# Designing a minibinder against a Planctomycetota RNA-binding protein

The surface that the binder covers is a short helix and its flanking loops on an RNA-binding protein from a Planctomycetota bacterium. A glutamate and a threonine lead into the helix, which begins with a pair of glycines, displays a phenylalanine midway, and ends with an arginine and another glutamate. The binder is a helical protein of 92 residues.

Target sequence: MAGSNEISRRDGLTLAQAVKAAGLAETGGQGKFIIREGQIRVNGVPETKPGAQLKVGDRIAMDGEPEWIVTE

Starting binder sequence: MKLERFFSLFSSATDSQKDAVYDSASKISDSLDGDKELKKLIISLMRVAASKESISTQVSIRTTLIEEAREKGADIELFKKYIDEFIDILSR

Predicted complex (target, then binder):
Amino acid sequence: MAGSNEISRRDGLTLAQAVKAAGLAETGGQGKFIIREGQIRVNGVPETKPGAQLKVGDRIAMDGEPEWIVTE
Amino acid sequence: MKLERFFSLFSSATDSQKDAVYDSASKISDSLDGDKELKKLIISLMRVAASKESISTQVSIRTTLIEEAREKGADIELFKKYIDEFIDILSR
Repeated sequence: MAGSNEISRRDGLTLAQAVKAAGLAETGGQGKFIIREGQIRVNGVPETKPGAQLKVGDRIAMDGEPEWIVTE
Repeated sequence: MKLERFFSLFSSATDSQKDAVYDSASKISDSLDGDKELKKLIISLMRVAASKESISTQVSIRTTLIEEAREKGADIELFKKYIDEFIDILSR
């Protein structure tokens, strides 16, 4: 079990995919909702587009949750 | 108000049923530009519903937030109608 909050970008990663992979959302609909309502920050700035592509080094945050970092 | 029923049904719902509620909540939120306190209340409701808290705790948290929203002018009667709509979705 990984002991760090990292999500691999690999061949590409959308914010919706990252939010679900991080366990910040249990379902696709929940992920879309929390992103669209501005509850997810990327590099400290709210991102409301579930399809936003993430880059290695991007930091994903939600209040009350540990921060996640996008890796290779 | 039927908060306990909503939280209980949501907790036991399938992913598909939960997503139907999220879709409805998203459409409602988009329609509420004129009542931002009600919009905040809808958003907070869904966050509480998704939490790992007990049903009793969820009801207590939501009741407090409803009173705060009422004091700030949110349309609580409309909120009650949205709760009924969510219950209807979860009961199909």

All structures and effects on binding described here are computed with a model rather than measured.

At the start, the binder's second helix runs along this surface. At one end, binder Asp15 rests against target Thr27, binder Lys18 forms a salt bridge with target Glu26, and binder Asp19 hydrogen bonds to target Thr27 and Gly29. In the middle, binder Tyr22, Ala25 and Ser26 gather around target Phe33. Farther along, binder Ser26 and Asp30 engage target Arg36, and binder Ser29 hydrogen bonds to target Glu37. From the binder's third helix, Ile43, Met46 and Arg47 reach target Glu37, Phe33 and the backbone of Asp63, respectively.

Each trial makes replacements in the best design so far, called the reference, and is compared with it. The starting design is the first reference.

Trial 1. By the model's reckoning, the D19G and S26F variant is a far weaker binder than the reference. Glycine has no side chain to keep the hydrogen bonds from binder Asp19 to target Thr27 and the Gly29 backbone. Phenylalanine cannot reproduce the bond from binder Ser26 to target Arg36, and it adds bulk near target Phe33. The variant cannot be placed reliably on the target, and either change could be responsible.

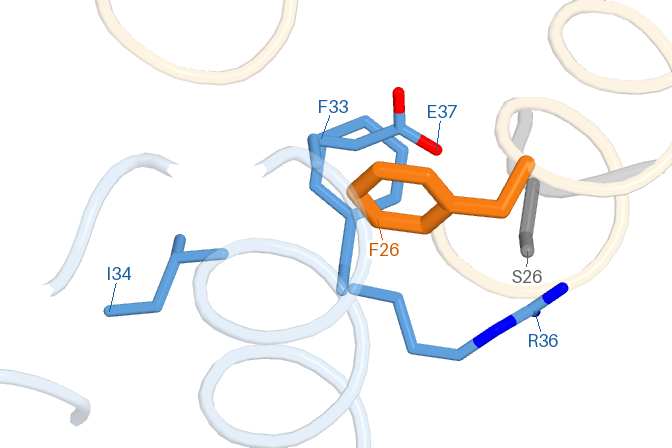
Binder replacement S26F is laid onto the earlier design's pose, with the old side chain gray, the new one orange, and target Phe33, Ile34, Arg36 and Glu37 blue. The close-ups each come from a single predicted structure, whose polar contacts are dashed; a bond that most other predictions lack is treated as absent in the text.

Trial 2. The binder is changed by D19Y and Y22W, and what follows for predicted binding is severe impairment. In the reference, binder Asp19 and Tyr22 both lie against target Gly29, with the tyrosine also covering target Gln30 and Phe33. A glycine lets a partner approach closely, so larger side chains may not fit here, although the model offers no dependable arrangement in which to check this.

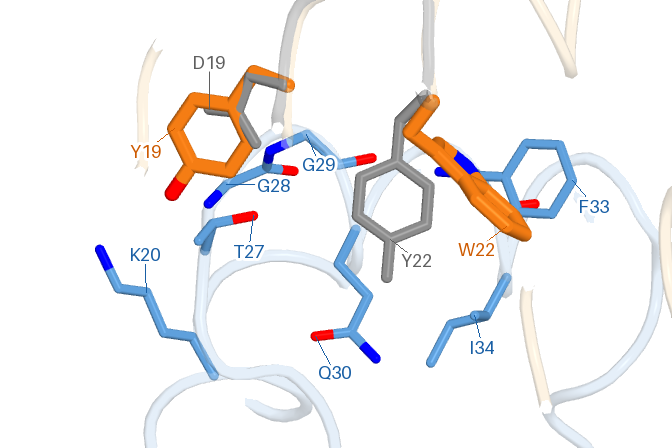
Binder replacements D19Y and Y22W are laid onto the earlier design's pose near target Thr27, Gly29, Gln30 and Phe33.

Trial 3. Consider S26Q with I43V. Relative to the reference, the predicted affinity of this binder is raised. Binder Gln26 gives up the serine's hydrogen bond to target Arg36, but lies against both Phe33 and Arg36 and hydrogen bonds to target Glu37. Binder Val43 touches Glu37 as the isoleucine does. The longer reach of glutamine is a plausible explanation, though the replacements are not tested separately. Both are carried forward in the new reference.

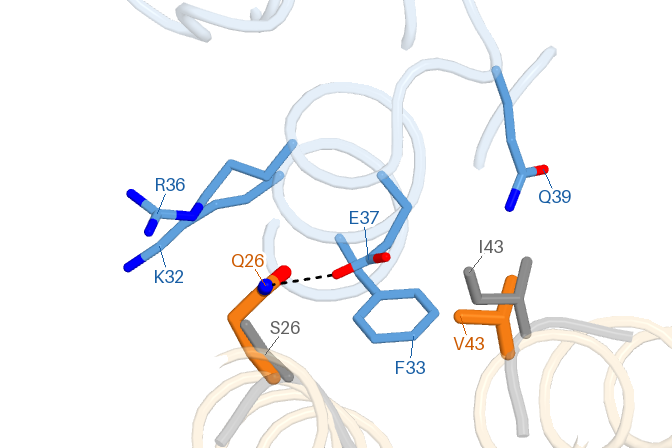
Binder replacements S26Q and I43V are shown with target Phe33, Arg36, Glu37 and Gln39.

Trial 4. In the event of K39R and F86M, affinity for the target is expected to stay put. Binder Lys39 only grazes target Glu37, whereas Arg39 forms a salt bridge with it. Binder position 86, in the fifth helix, has no lasting contact with the target in either form. An exposed salt bridge often gains little, because both charges are already well served by water, and that may be the case here. Neither replacement is kept.

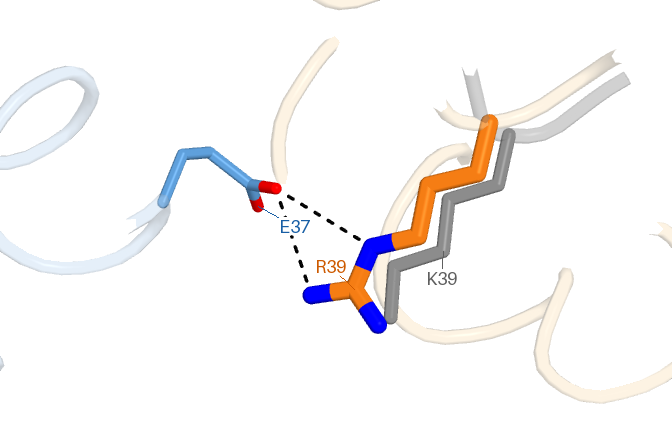
Binder replacement K39R is shown with target Glu37.

Trial 5. The K18I and D30E variant is, as the model judges it, a much weaker binder than the reference. Binder Ile18 loses the lysine's salt bridge to target Glu26 and merely brushes target Thr27. Binder Asp30, which in this reference sits near the like charge of target Glu37, becomes a glutamate with no persistent contact. The hydrogen bond from binder Gln26 to Glu37 also disappears. Losing polar links at both ends of the site probably outweighs any relief from repulsion.

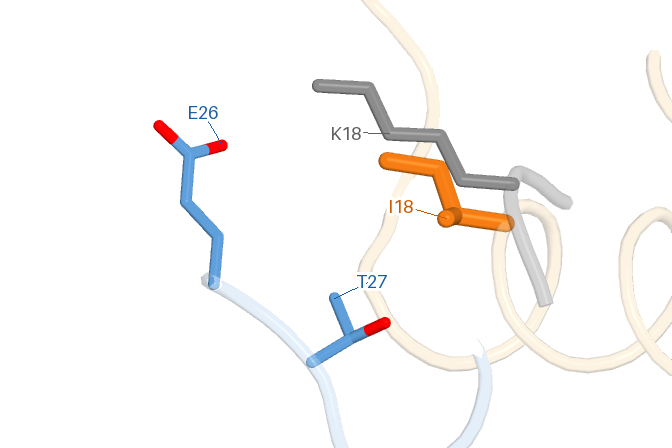
Binder replacement K18I is shown with target Glu26 and Thr27.

Trial 6. The binder is changed by Y22M and K39R, and the computed result is a large impairment of binding. Flexible methionine replaces the broad ring that binder Tyr22 lays across target Gly29, Gln30 and Phe33, and the model no longer settles on a docked position. Since K39R is tolerated in trial 4, the loss of the tyrosine is the likelier cause.

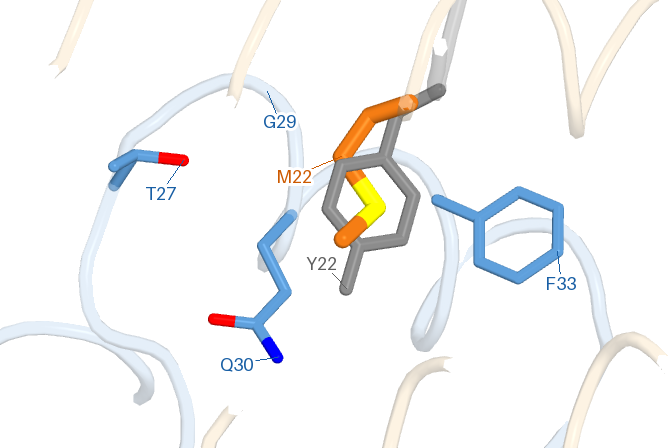
Binder replacement Y22M is shown with target Thr27, Gly29, Gln30 and Phe33.

Trial 7. Consider S12N with Q26D. Modelled affinity is neither raised nor lowered relative to the reference. Binder position 12 stays out of the interface. Binder Asp26 still lies against target Phe33 and Arg36 and gains a salt bridge to the arginine, but it trades the hydrogen bond to target Glu37 for a close approach of negative charges. With opposite charges side by side on the target, attraction and repulsion may roughly cancel. The reference is unchanged.

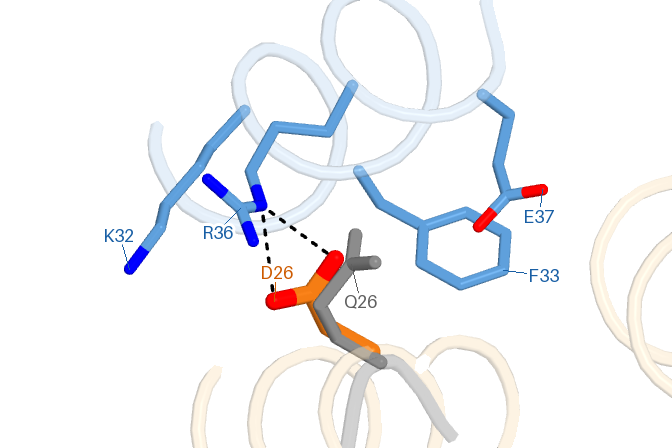
Binder replacement Q26D is shown with target Lys32, Phe33, Arg36 and Glu37.

Trial 8. With Y22L and Q26R, affinity is predicted to decrease sharply. Leucine is hydrophobic, but its branched shape may be a poor substitute for the flat ring of binder Tyr22. Arginine puts a positive charge where binder Gln26 lies against target Arg36, which is also positive. Both explanations remain inferences, since the variant's position on the target is uncertain.

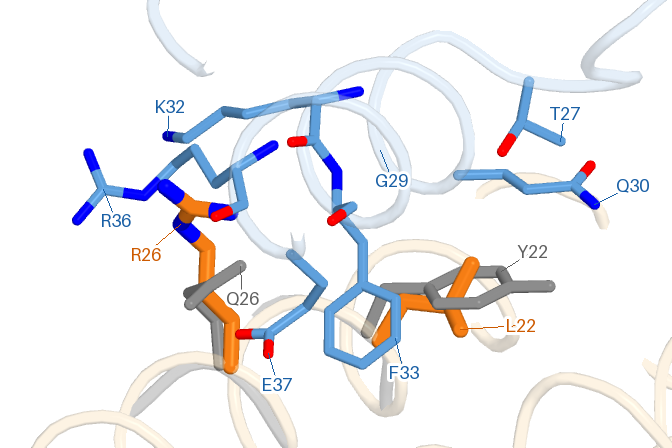
Binder replacements Y22L and Q26R are laid onto the earlier design's pose near target Gly29, Gln30, Phe33, Arg36 and Glu37.

Trial 9. By the model's reckoning, the D15I and D19Q variant binds far more weakly than the reference. No trustworthy complex emerges. In the reference, binder Asp15 and Asp19 both meet target Thr27, just before the target helix begins. The first turn of a helix has free backbone NH groups that welcome a negative charge, so removing both carboxylates may undo that match.

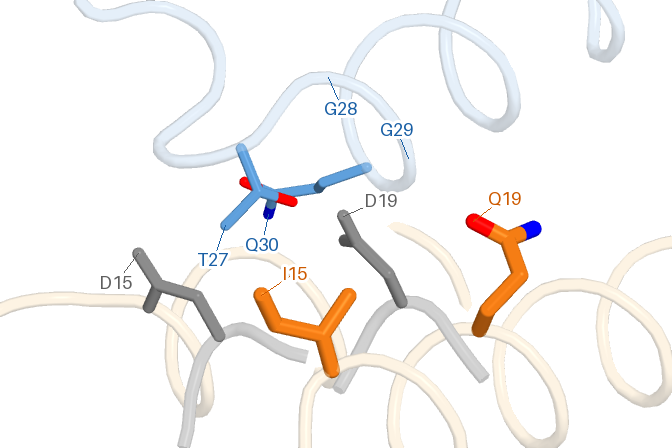
Binder replacements D15I and D19Q are shown with target Thr27, Gly28, Gly29 and Gln30.

Trial 10. The binder is changed by D19E and Y22F. What follows in the prediction is a major impairment of binding. Glutamate keeps the charge of binder Asp19 but is longer by a methylene group, and phenylalanine keeps the ring of binder Tyr22 without its hydroxyl. Even so, the model cannot dock the variant with any certainty. This suggests that the fit around target Thr27 and Gly29 depends on the aspartate's exact reach, the tyrosine's hydroxyl, or both.

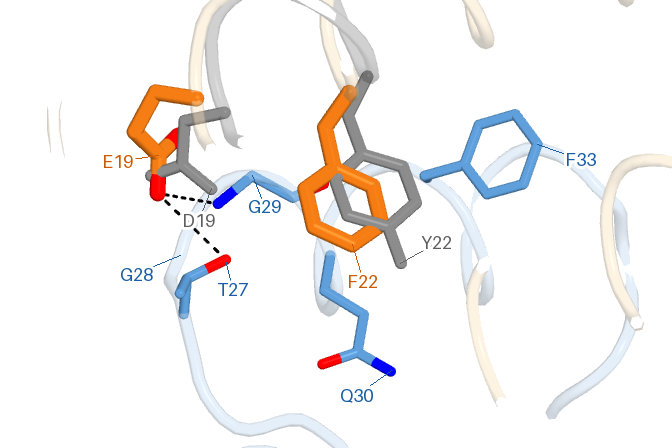
Binder replacements D19E and Y22F are shown with target Thr27, Gly29, Gln30 and Phe33.

Trial 11. Consider Y22N with S29A. Relative to the reference, computed affinity is greatly lowered. Asparagine is smaller and more polar than binder Tyr22 and is unlikely to cover the stretch from target Gly29 to Phe33. Alanine lacks the hydroxyl through which binder Ser29 bonds to target Glu37. The new contacts cannot be read reliably, and the cost of each replacement is unknown.

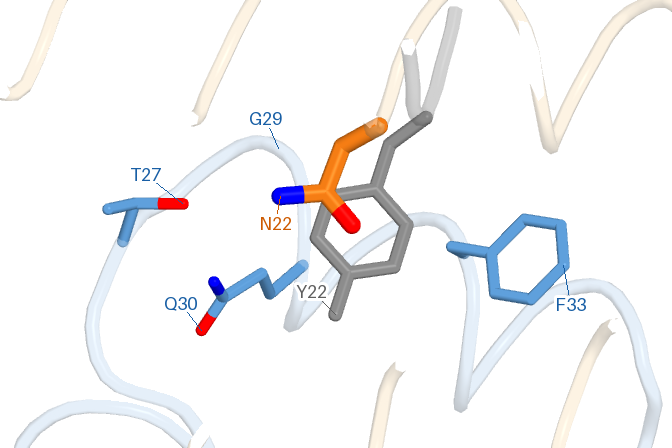
Binder replacement Y22N is shown with target Thr27, Gly29, Gln30 and Phe33.

Trial 12. In the event of Q26D and T63S, predicted affinity stays about where it is. Binder Asp26 again pairs with target Arg36 while sitting near the like charge of target Glu37, and binder position 63 makes no regular contact. Elsewhere, binder Arg47 gains a hydrogen bond to target Gln39, and binder Lys18 loses its salt bridge to target Glu26. Loss of that bridge alone may therefore not explain trial 5. The reference stands.

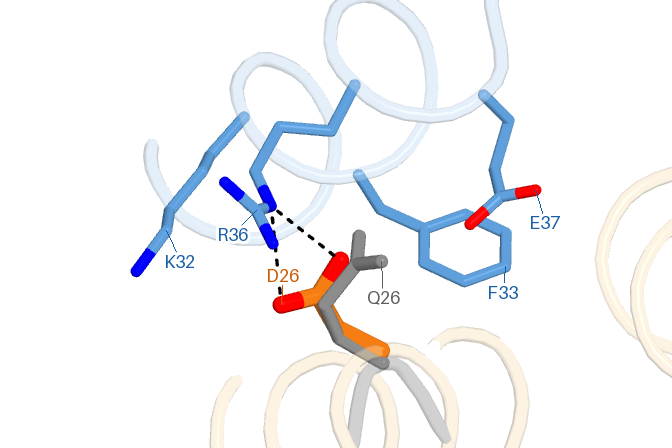
Binder replacement Q26D is shown beside target Lys32, Phe33, Arg36 and Glu37.

Trial 13. The model rates the Q26Y and A50S variant a weaker binder than the reference. Binder Tyr26 preserves the packing against target Phe33 and Arg36 but makes no hydrogen bond to target Glu37. Binder position 50 only skims target Gln30 before and after. The decline comes even though binder Asp30 is no longer close to Glu37, which hints that position 26 needs a polar interaction as well as packing.

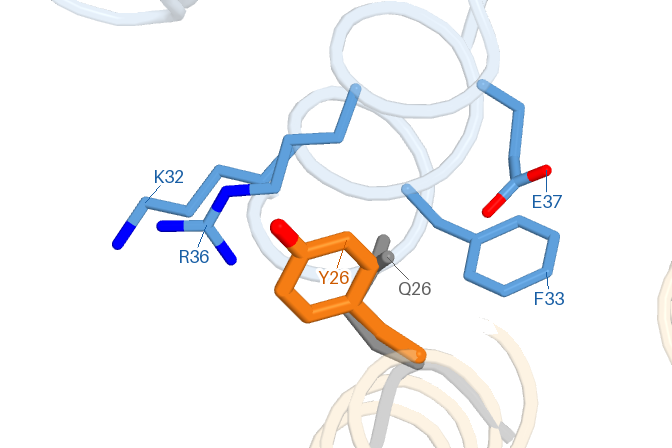
Binder replacement Q26Y is shown with target Lys32, Phe33, Arg36 and Glu37.

Trial 14. The binder is changed by R47N and T64R, and what follows for predicted binding is a large enhancement. In the reference, binder Arg47 only brushes target Gln39, and Asn47 touches target Ile34 and Gln39 just as lightly. Binder position 64, in the fourth helix, has no stable contact either way. Binder Val43 does gain packing against target Phe33, perhaps because the third helix settles differently. These contacts do not account for the size of the gain or show which replacement produces it. Both are carried forward in the new reference.

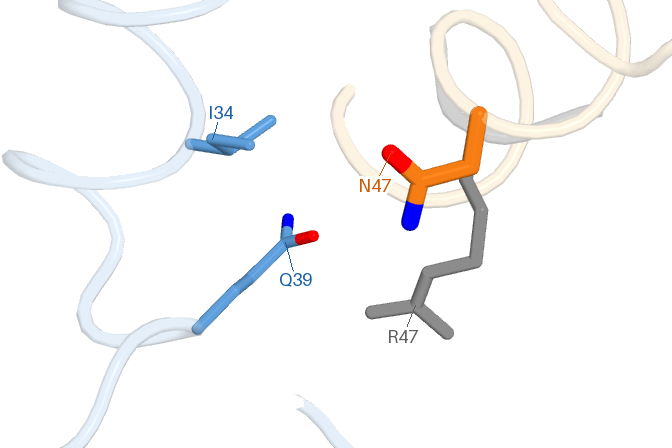
Binder replacement R47N is shown with target Ile34 and Gln39.

Trial 15. Consider D19T with N47A. Expected affinity falls far below that of the new reference. Threonine can form hydrogen bonds, but it is uncharged and branched, and probably cannot meet target Thr27 and Gly29 as binder Asp19 does. Alanine removes the amide of binder Asn47 near target Ile34 and Gln39. The variant has no well-defined placement, and both changes may contribute.

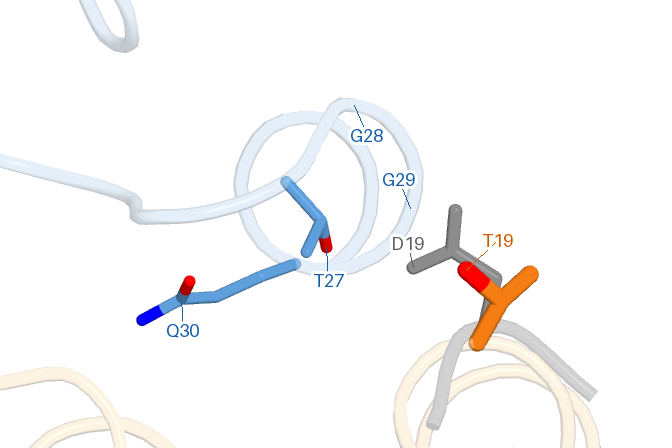
Binder replacement D19T is shown with target Thr27, Gly28, Gly29 and Gln30.

Trial 16. Given Y22S and V43D, affinity is predicted to decrease steeply. Binder Tyr22 and Val43 both touch target Phe33 in the reference. Serine strips away much of that cover, while aspartate would bring a negative charge next to the target's ring and its Glu37. Either could explain why the model finds no convincing way to join the proteins.

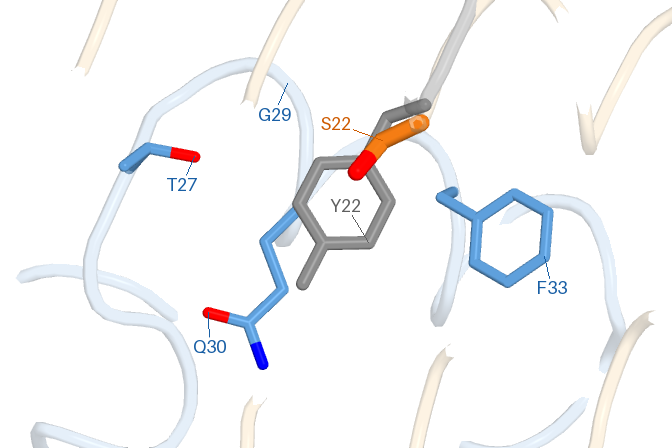
Binder replacement Y22S is laid onto the earlier design's pose near target Thr27, Gly29, Gln30 and Phe33.

Trial 17. By the model's reckoning, the Q26R and K52N variant is a far weaker binder than the reference. Binder Arg26 lies against the like charge of target Arg36 and loses the glutamine's contacts with target Phe33 and Glu37. In a binder loop, Asn52 gives up the salt bridge that Lys52 makes with target Glu26. Binder Asp30 is no longer near Glu37, but that relief appears too small to offset the losses, and neither replacement is kept.

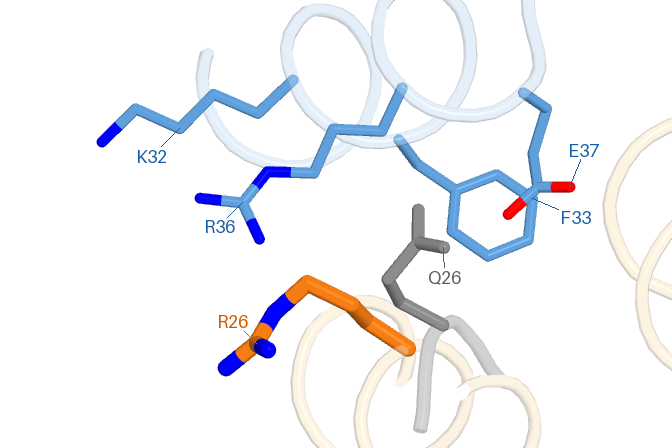
Binder replacement Q26R is shown with target Lys32, Phe33, Arg36 and Glu37.

The best design overall comes from trial 14 and carries S26Q, I43V, R47N and T64R. It is predicted to bind far better than the starting design, and its interface is modelled with confidence.

Final binder sequence: MKLERFFSLFSSATDSQKDAVYDSAQKISDSLDGDKELKKLIVSLMNVAASKESISTQVSIRTRLIEEAREKGADIELFKKYIDEFIDILSR

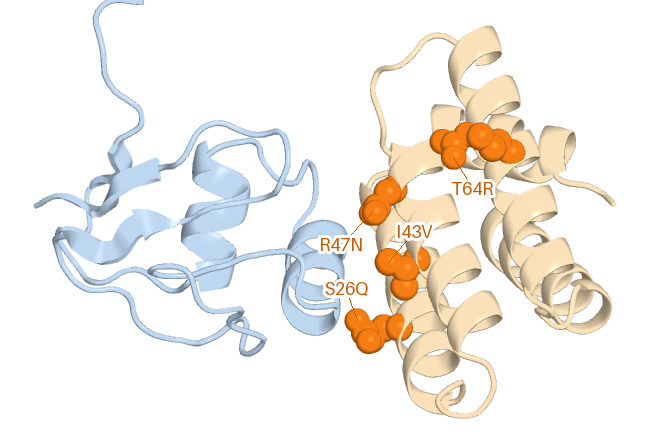
The whole final complex is shown with the target pale blue, the binder pale orange, and the side chains that differ from the start as orange spheres.

The predictions favor a binder that covers target Phe33 and matches the polar groups on either side of it. At the start of the target helix, they favor a short acidic side chain, binder Asp19, bonded to target Thr27 and Gly29, with the ring of binder Tyr22 lying alongside. Every variant that alters either position fares far worse, although each carries a second replacement. The nonpolar side chains of binder Ala25, Val43 and Met46 complete the cover over Phe33, and binder Lys18 and Lys52 supply positive charge for target Glu26.

At the other end, the predictions favor a side chain at binder position 26 that both packs and makes a polar link to target Arg36 or Glu37. Glutamine does so, with binder Ser29 bonding to Glu37 nearby, and variants with aspartate do about as well. Binder Asn47 and Arg64 are best kept as a pair, since their separate roles are unresolved. The changes to avoid, judging from paired replacements, are any substitution of binder Asp19 or Tyr22, arginine or an aromatic ring at position 26, an acid at position 43, and removal of the lysines that face target Glu26.